A methionine sits at the heart of this binding site, on a strand between an aspartate and a histidine. It belongs to the target, a YtkA-like domain-containing protein from Priestia koreensis. Facing it is a 67-residue minibinder with two helices at the interface.

Target sequence: MKRIGVSVLVSVGILLASGCSNDTATEATVPKPIEVKFEIPKEVDTNKEEQLMIHVTQGTKNVNDADEVKFEIWKAGADEKSELIKATAAKKGMYAIQHRFSEAGVYFVQTHVTAHDMHNMPKTYVVAGDVPKAEVEKLTKDMDKEKSQHMPGHH

Starting binder: DFSLEEAIEFKLWFKQRYIINKEYVERKGDDSEKYQKLLKKYQKFIKLYEKLIKKLKKKQKKKKKKN

Co-folded model of the target and the binder:
């Protein structure tokens, strides 16, 4: 039909309870992403308690009221044997667990953050103990590949 | 305030997270109903950002005409 901003005119005509309820697509009603930053050492010792921590924000504000924060941890190649560990709520948007890596290897750490009707599952890796650099690169190449984007090879 | 560029970036963020969550649900299976509700929320957020982007584009056009 018409694109005369009919939605705007209709919205004004509706004037839902004199409120600005038709402003569902405004800055006040459109949620910003939940951002998760890993504060996890890239390399850790085996058989030592390590603190694994994330910082959860939305815009410039800490998120202290996440509905759920879990750390899913598995050794590379064994993702069906993952551990799922619930983090305790912390102040200033920080959520943490204590974890001990019993075997040398590359481990994936995927957080599951549910907050404000969002679920963000960022993933990183941790190298526990002595692992050859070439093996680390091999086991984590898919994470780098996702960043590489396009690959070619056509004729 | 949202810039047009920021709104586009955030829409993309929600689209990417929708895909990641959907793939996770398909792979694990165990929490499918919980994740289905979350996937619906992401679709709602994506639609909200589409509307916001349309509003910001119209705003940009008005500023351009005044210049």
């Amino acid at each position: 039909m018409k694109r005369i901003g009919v939605s705007v005119l209709v919205s004004v005509g509706i004037l839902l309870a004199s409120g600005c309820s038709n402003d569902t697509a405004t800055e006040a009603t459109v949620p910003k992403p939940i951002e998760v930053k890993f504060e996890i050492p890239k390399e850790v010792d085996t058989n030592k308690e390590e603190q694994l921590m994330i910082h959860v924000t939305q815009g410039t504000k800490n998120v202290n009221d996440a509905d759920e924060v879990k750390f899913e941890i598995w050794k590379a190649g064994a993702d069906e044997k993952s551990e799922l560990i619930k983090a305790t709520a912390a102040k200033k948007g920080m959520y943490a667990i204590q974890h001990r890596f019993s075997e040398a290897g590359v481990y994936f750490v995927q957080t599951h953050v549910t907050a404000h009707d969002m679920h963000n599952m960022p993933k990183t890796y941790v190298v526990a103990g002595d692992v050859p650099k070439a093996e680390v690169e091999k086991l984590t190449k898919d994470m780098d590949k996702e960043k590489s984007q396009h690959m070619p090879g056509h004729h | 305030d949202f810039s047009l560029e920021e709104a586009i970036e955030f829409k993309l963020w929600f689209k990417q997270r929708y895909i990641i969550n959907k793939e996770y649900v398909e792979r694990k299976g165990d929490d499918s109903e919980k994740y289905q509700k979350l996937l619906k929320k992401y679709q709602k957020f994506i639609k909200l950002y589409e509307k916001l982007i349309k509003k910001l584009k119209k705003k940009q056009k008005k500023k351009k005409k005044k210049n």

That methionine is the target's M118, flanked by D117 and H119, and the binder also covers a target loop running from V30 to I34. Each step makes one replacement in the working design, the best binder so far, and is compared with it. All structures and binding changes here are computer predictions, not lab measurements.

## Step 1: K55->Q

Q: The binder's K55, on helix 2, only grazes the target's A25 and T26. Is K55->Q a predicted upgrade?

A: No, more of a sidegrade. The glutamine makes a hydrogen bond to the backbone of target A25, but that may be worth little when water can do the same job. K55 stays.

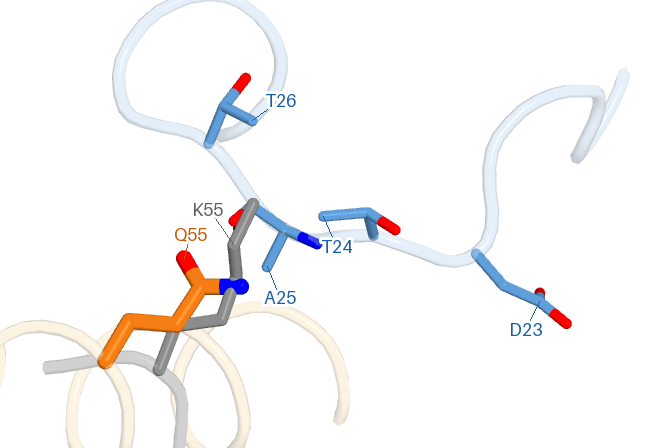
K55->Q beside target D23, T24, A25 and T26, with the old side chain in gray, the new one in orange and target residues in blue. Dashes in these pictures mark polar contacts in a single prediction; only those that persist from model to model count as bonds in the text.

## Step 2: F2->N

Q: F2, in the binder's opening loop, rests against target E27 and K32 and makes a backbone hydrogen bond to E27. Does F2->N improve predicted binding, or is it a liability?

A: Neither; it's neutral, and F2 stays. The asparagine has no lasting contact, and the binder shifts. Its F10 leaves target K32 and P33, while its E9, K11 and W13 reach target P152, E27 and E35, respectively. These gains may offset the losses.

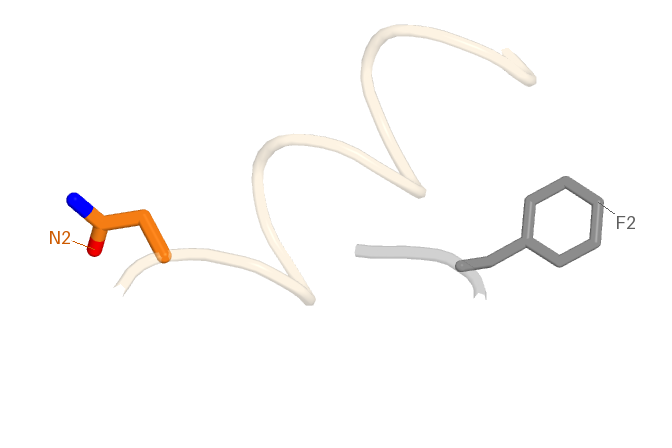
F2->N, with the old binder overlaid on the new pose and no target residue near enough to draw.

## Step 3: K51->E

Q: The binder's K51, on helix 2, leans on target A25. Is K51->E predicted to strengthen or weaken binding?

A: Neither; predicted binding stays about the same. The glutamate lets go of A25, and the binder resettles, trading some contacts for others. Tolerance of a charge reversal suggests that this lysine contributes little. The working design is unchanged.

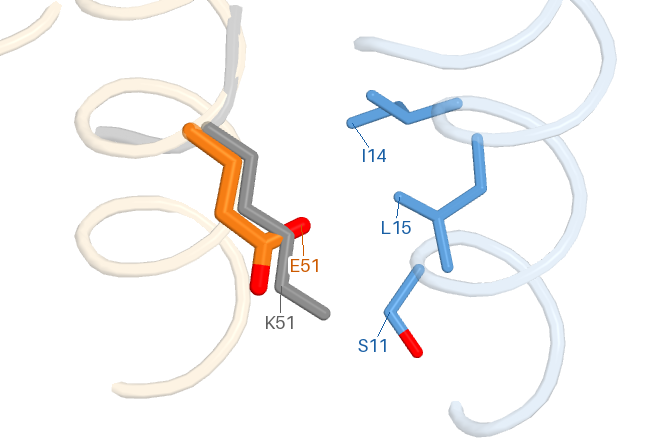
K51->E with target S11, I14 and L15, the old binder overlaid on the new pose.

## Step 4: L52->F

Q: Next along helix 2, L52 touches target V30. If we make L52->F, do we lose predicted affinity?

A: No, predicted affinity is kept. The larger ring reaches target A25, T26 and E27 as well as V30, but the binder moves and its F10 loses target K32. Touching more of this region evidently brings no net benefit, and L52 stays.

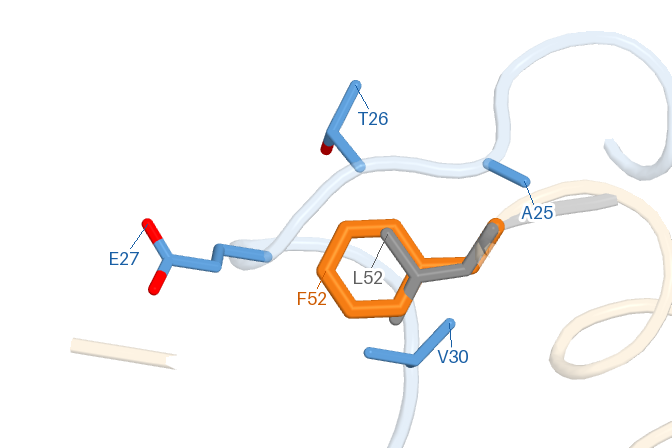
L52->F with target A25, T26, E27 and V30, the old binder overlaid on the new pose.

## Step 5: L48->Y

Q: The binder's L48, on helix 2, brushes target T24, A25, T29 and V30. How does L48->Y alter the way the binder recognises the target?

A: Predicted recognition worsens sharply. The binder can no longer be placed reliably, so there are no new contacts to trust. One possibility is that a long, rigid tyrosine cannot fit where leucine does. L48 stays.

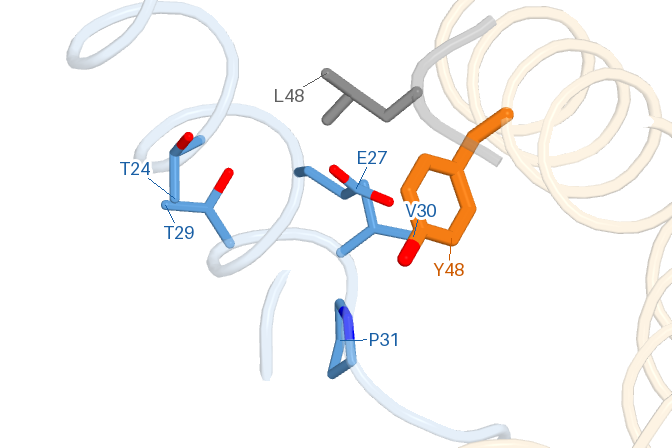
L48->Y with target T24, E27, T29, V30 and P31.

## Step 6: L38->I

Q: L38, on the binder's helix 2, lies against target M118 and H119. Assume L38->I is introduced. Is binding predicted to drop?

A: No, it's predicted to rise, and I38 joins the working design. The isoleucine keeps only H119, and the binder's Y24 loses a hydrogen bond to target E72. Branching closer to the backbone may suit this spot, but the contacts don't explain the gain.

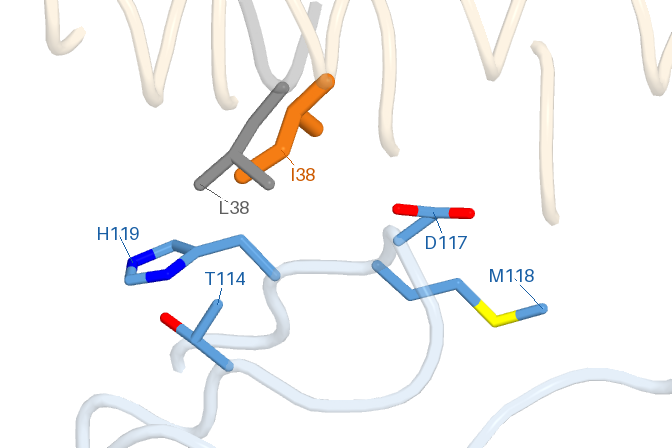
L38->I with target T114, D117, M118 and H119.

## Step 7: F10->L

Q: On helix 1, the binder's F10 covers target K32 and P33. Is F10->L a predicted upgrade?

A: No, a downgrade. In a shifted pose, leucine holds target P33 and reaches P152 but gives up K32. A flat ring probably covers the proline and the lysine's hydrocarbon stem better than leucine can. F10 stays.

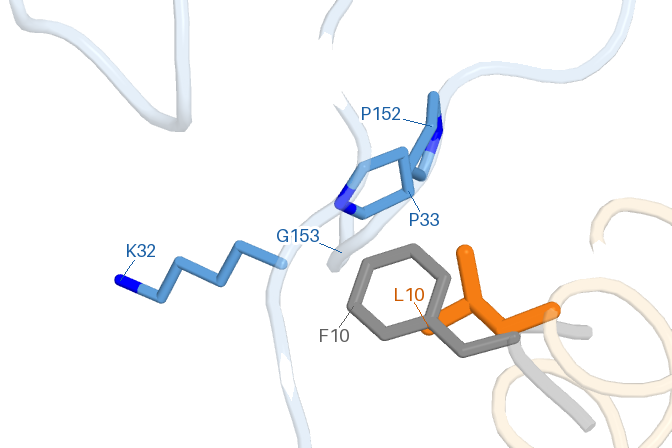
F10->L with target K32, P33, P152 and G153.

## Step 8: F45->W

Q: The binder's F45, on helix 2, touches target P31 and M118. Does F45->W improve binding, or is it a liability?

A: It improves predicted binding. Tryptophan keeps both partners and adds target D117, so its broader ring may better span the space between loop and strand. Meanwhile, binder I38 trades target H119 for D117, and binder K55 meets target D23. W45 is carried forward.

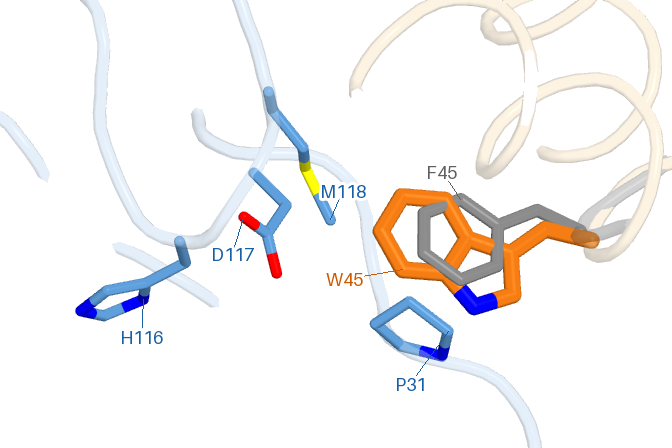
F45->W with target P31, H116, D117 and M118, the old binder overlaid on the new pose.

## Step 9: F2->Y

Q: In the working design, F2 now sits against target V30 and K32. Is F2->Y predicted to strengthen or weaken binding?

A: Neither; predicted binding hardly moves. The pose adjusts, with tyrosine touching target E27 and K32 and hydrogen bonding to the V30 backbone. Since asparagine is also neutral here, this loop position looks permissive. F2 stays.

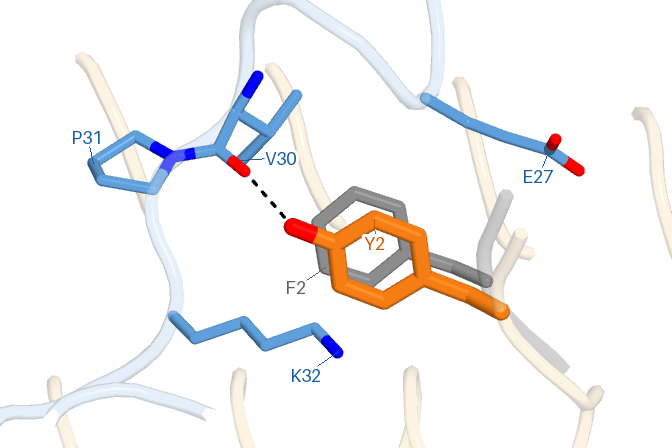
F2->Y with target E27, V30, P31 and K32.

## Step 10: E23->D

Q: The binder's E23, on helix 1, has no regular partner on the target. If we make E23->D, do we lose predicted affinity?

A: No, predicted affinity is kept. Aspartate carries the same charge on a shorter arm and finds no partner either, so the interface probably feels little difference. E23 stays.

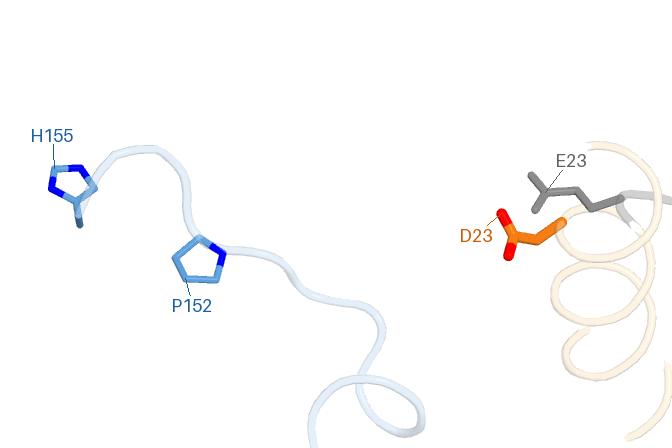
E23->D with target P152 and H155.

## Step 11: Y24->N

Q: Y24, on the binder's helix 1, rests on target H112 and M121. How does Y24->N alter recognition?

A: Predicted recognition is essentially unchanged. The small asparagine only skims M121, which suggests that the tyrosine's contacts are dispensable. With nothing gained, the working design retains Y24.

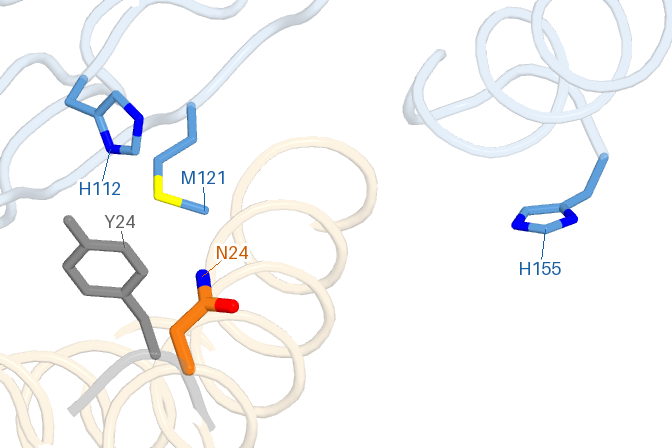
Y24->N with target H112, M121 and H155.

## Step 12: Y42->R

Q: The binder's Y42, on helix 2, presses against target M118 and hydrogen bonds to the H119 backbone. Assume Y42->R is introduced. Is binding predicted to drop?

A: Yes, it's predicted to drop steeply. Arginine preserves the hydrogen bond but loses M118, and the binder shifts. Aromatic rings pair well with methionine, so that missing contact is the likely cost, perhaps compounded by placing a charge beside a nonpolar patch. Y42 stays.

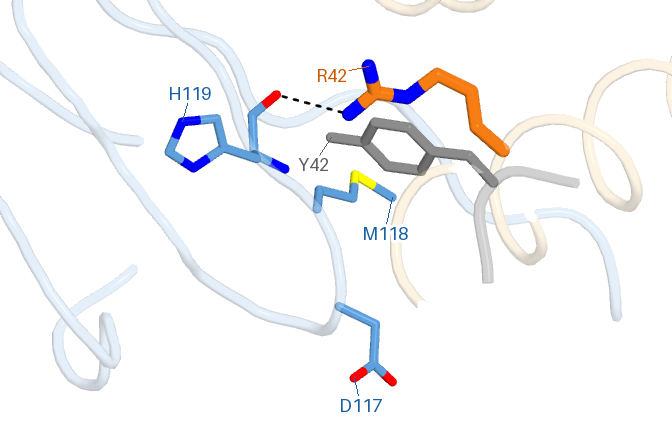
Y42->R with target D117, M118 and H119.

## Step 13: Y35->F

Q: Y35, on the binder's helix 2, lies against target H119. Is Y35->F a predicted upgrade?

A: Yes, an upgrade. The ring still meets H119, and binder I20 gains contact with target M121. The hydroxyl appears unnecessary, and removing it may spare the cost of shielding a polar group from water. F35 enters the working design.

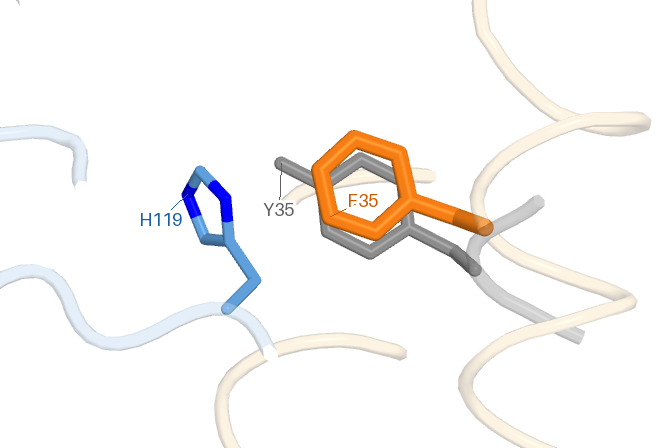
Y35->F with target H119.

## Step 14: Q16->E

Q: The binder's Q16, on helix 1, makes no consistent contact with the target. Does Q16->E improve predicted binding, or is it a liability?

A: Neither; it's neutral. Glutamate doesn't engage the target either, so its added charge probably sits in water. Q16 stays.

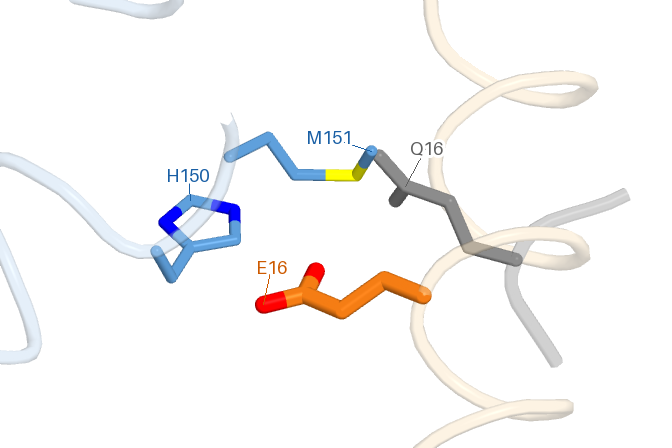
Q16->E with target H150 and M151.

## Step 15: Y49->M

Q: On helix 2, the binder's Y49 touches target V30 and hydrogen bonds to the P31 backbone. Is Y49->M predicted to strengthen or weaken binding?

A: It's predicted to weaken it. Methionine keeps V30 but has no hydroxyl for the hydrogen bond. The binder moves, its F10 losing target K32 and its I38 losing target D117, though other contacts form. The tyrosine likely helps pin the target loop in place, and it stays.

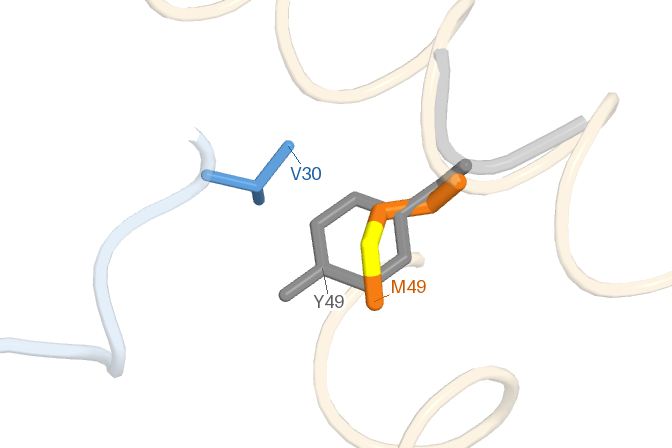
Y49->M with target V30, the old binder overlaid on the new pose.

## Step 16: K41->T

Q: The binder's K41, on helix 2, lies along target D117 and forms a salt bridge with it. If we make K41->T, do we lose predicted affinity?

A: Yes, predicted affinity falls. Short, uncharged threonine scarcely reaches D117, and binder I38 slips from target D117 and M118 to H119. The aspartate seems to favor a long, positive partner. K41 stays.

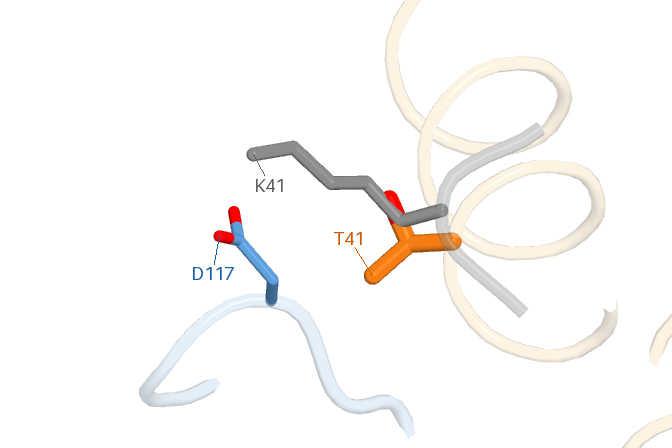
K41->T with target D117.

## Step 17: R27->E

Q: R27, on the binder's helix 1, has no persistent contact with the target. How does R27->E alter recognition?

A: Predicted recognition stays much the same. The glutamate is equally unattached, so the charge at this position probably matters little. The working design keeps R27.

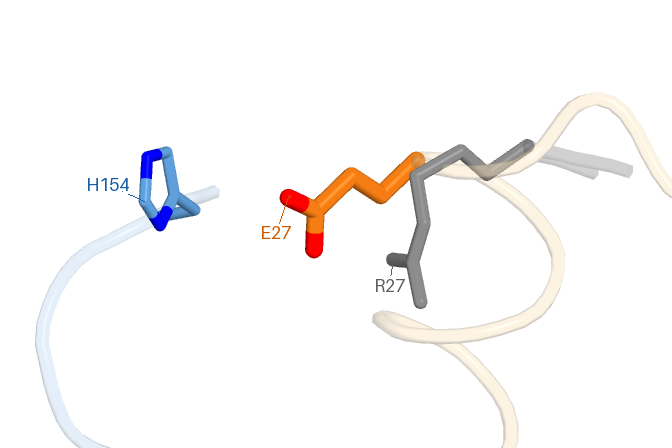
R27->E with target H154.

## Step 18: N21->D

Q: The binder's N21, on helix 1, touches target H119 and hydrogen bonds to its backbone. Assume N21->D is introduced. Is binding predicted to drop?

A: No, it's predicted to stay level. Aspartate still touches H119 and hydrogen bonds to it, which may be enough. Binder Y24 also reaches that histidine, while binder W13 and I20 lose target N120 and M121, respectively. N21 stays.

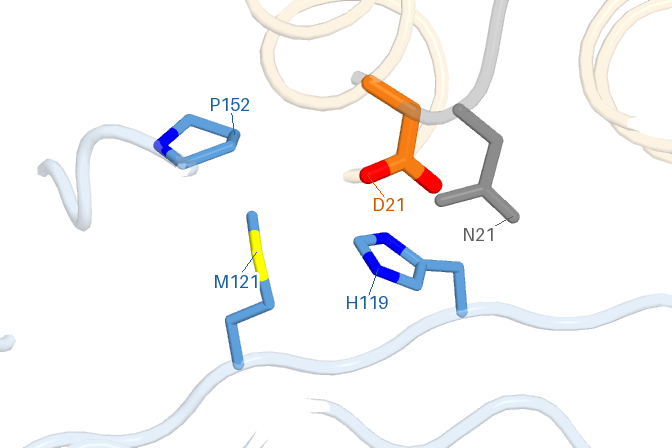
N21->D with target H119, M121 and P152.

## What this target wants

The best design carries L38->I, F45->W and Y35->F, all on helix 2, and is predicted to bind far better than the starting binder.

Final binder: DFSLEEAIEFKLWFKQRYIINKEYVERKGDDSEKFQKILKKYQKWIKLYEKLIKKLKKKQKKKKKKN

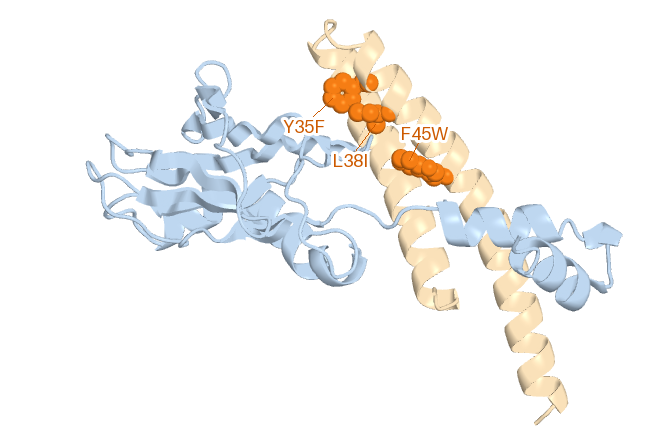
The whole final complex, with the target in pale blue, the binder in pale orange and the side chains that differ from the start as orange spheres.

The predictions favor a close, largely nonpolar fit around target D117, M118 and H119. On the binder, that means phenylalanine at 35 against the histidine, isoleucine at 38, tyrosine at 42 against the methionine, and tryptophan at 45 reaching across to target P31. Lysine at 41 supplies the reach and positive charge to pair with the aspartate.

Along the target's V30 to P33 loop, they favor an aromatic ring at binder position 10 and a tyrosine at 49 that can hydrogen bond to the backbone. Binder W13, F14 and R17 also line the modelled interface, and binder K34 and K37 form salt bridges with target E68 and D117, but no step tests their importance.

The replacements most worth avoiding are arginine at 42 and tyrosine at 48, followed by leucine at 10, threonine at 41 and methionine at 49. Those tried at binder positions 2, 16, 21, 23, 24, 27, 51, 52 and 55 make little predicted difference, even when they add contacts. The predicted gains come from modestly reshaping side chains that already sit against the target's M118 and its neighbors.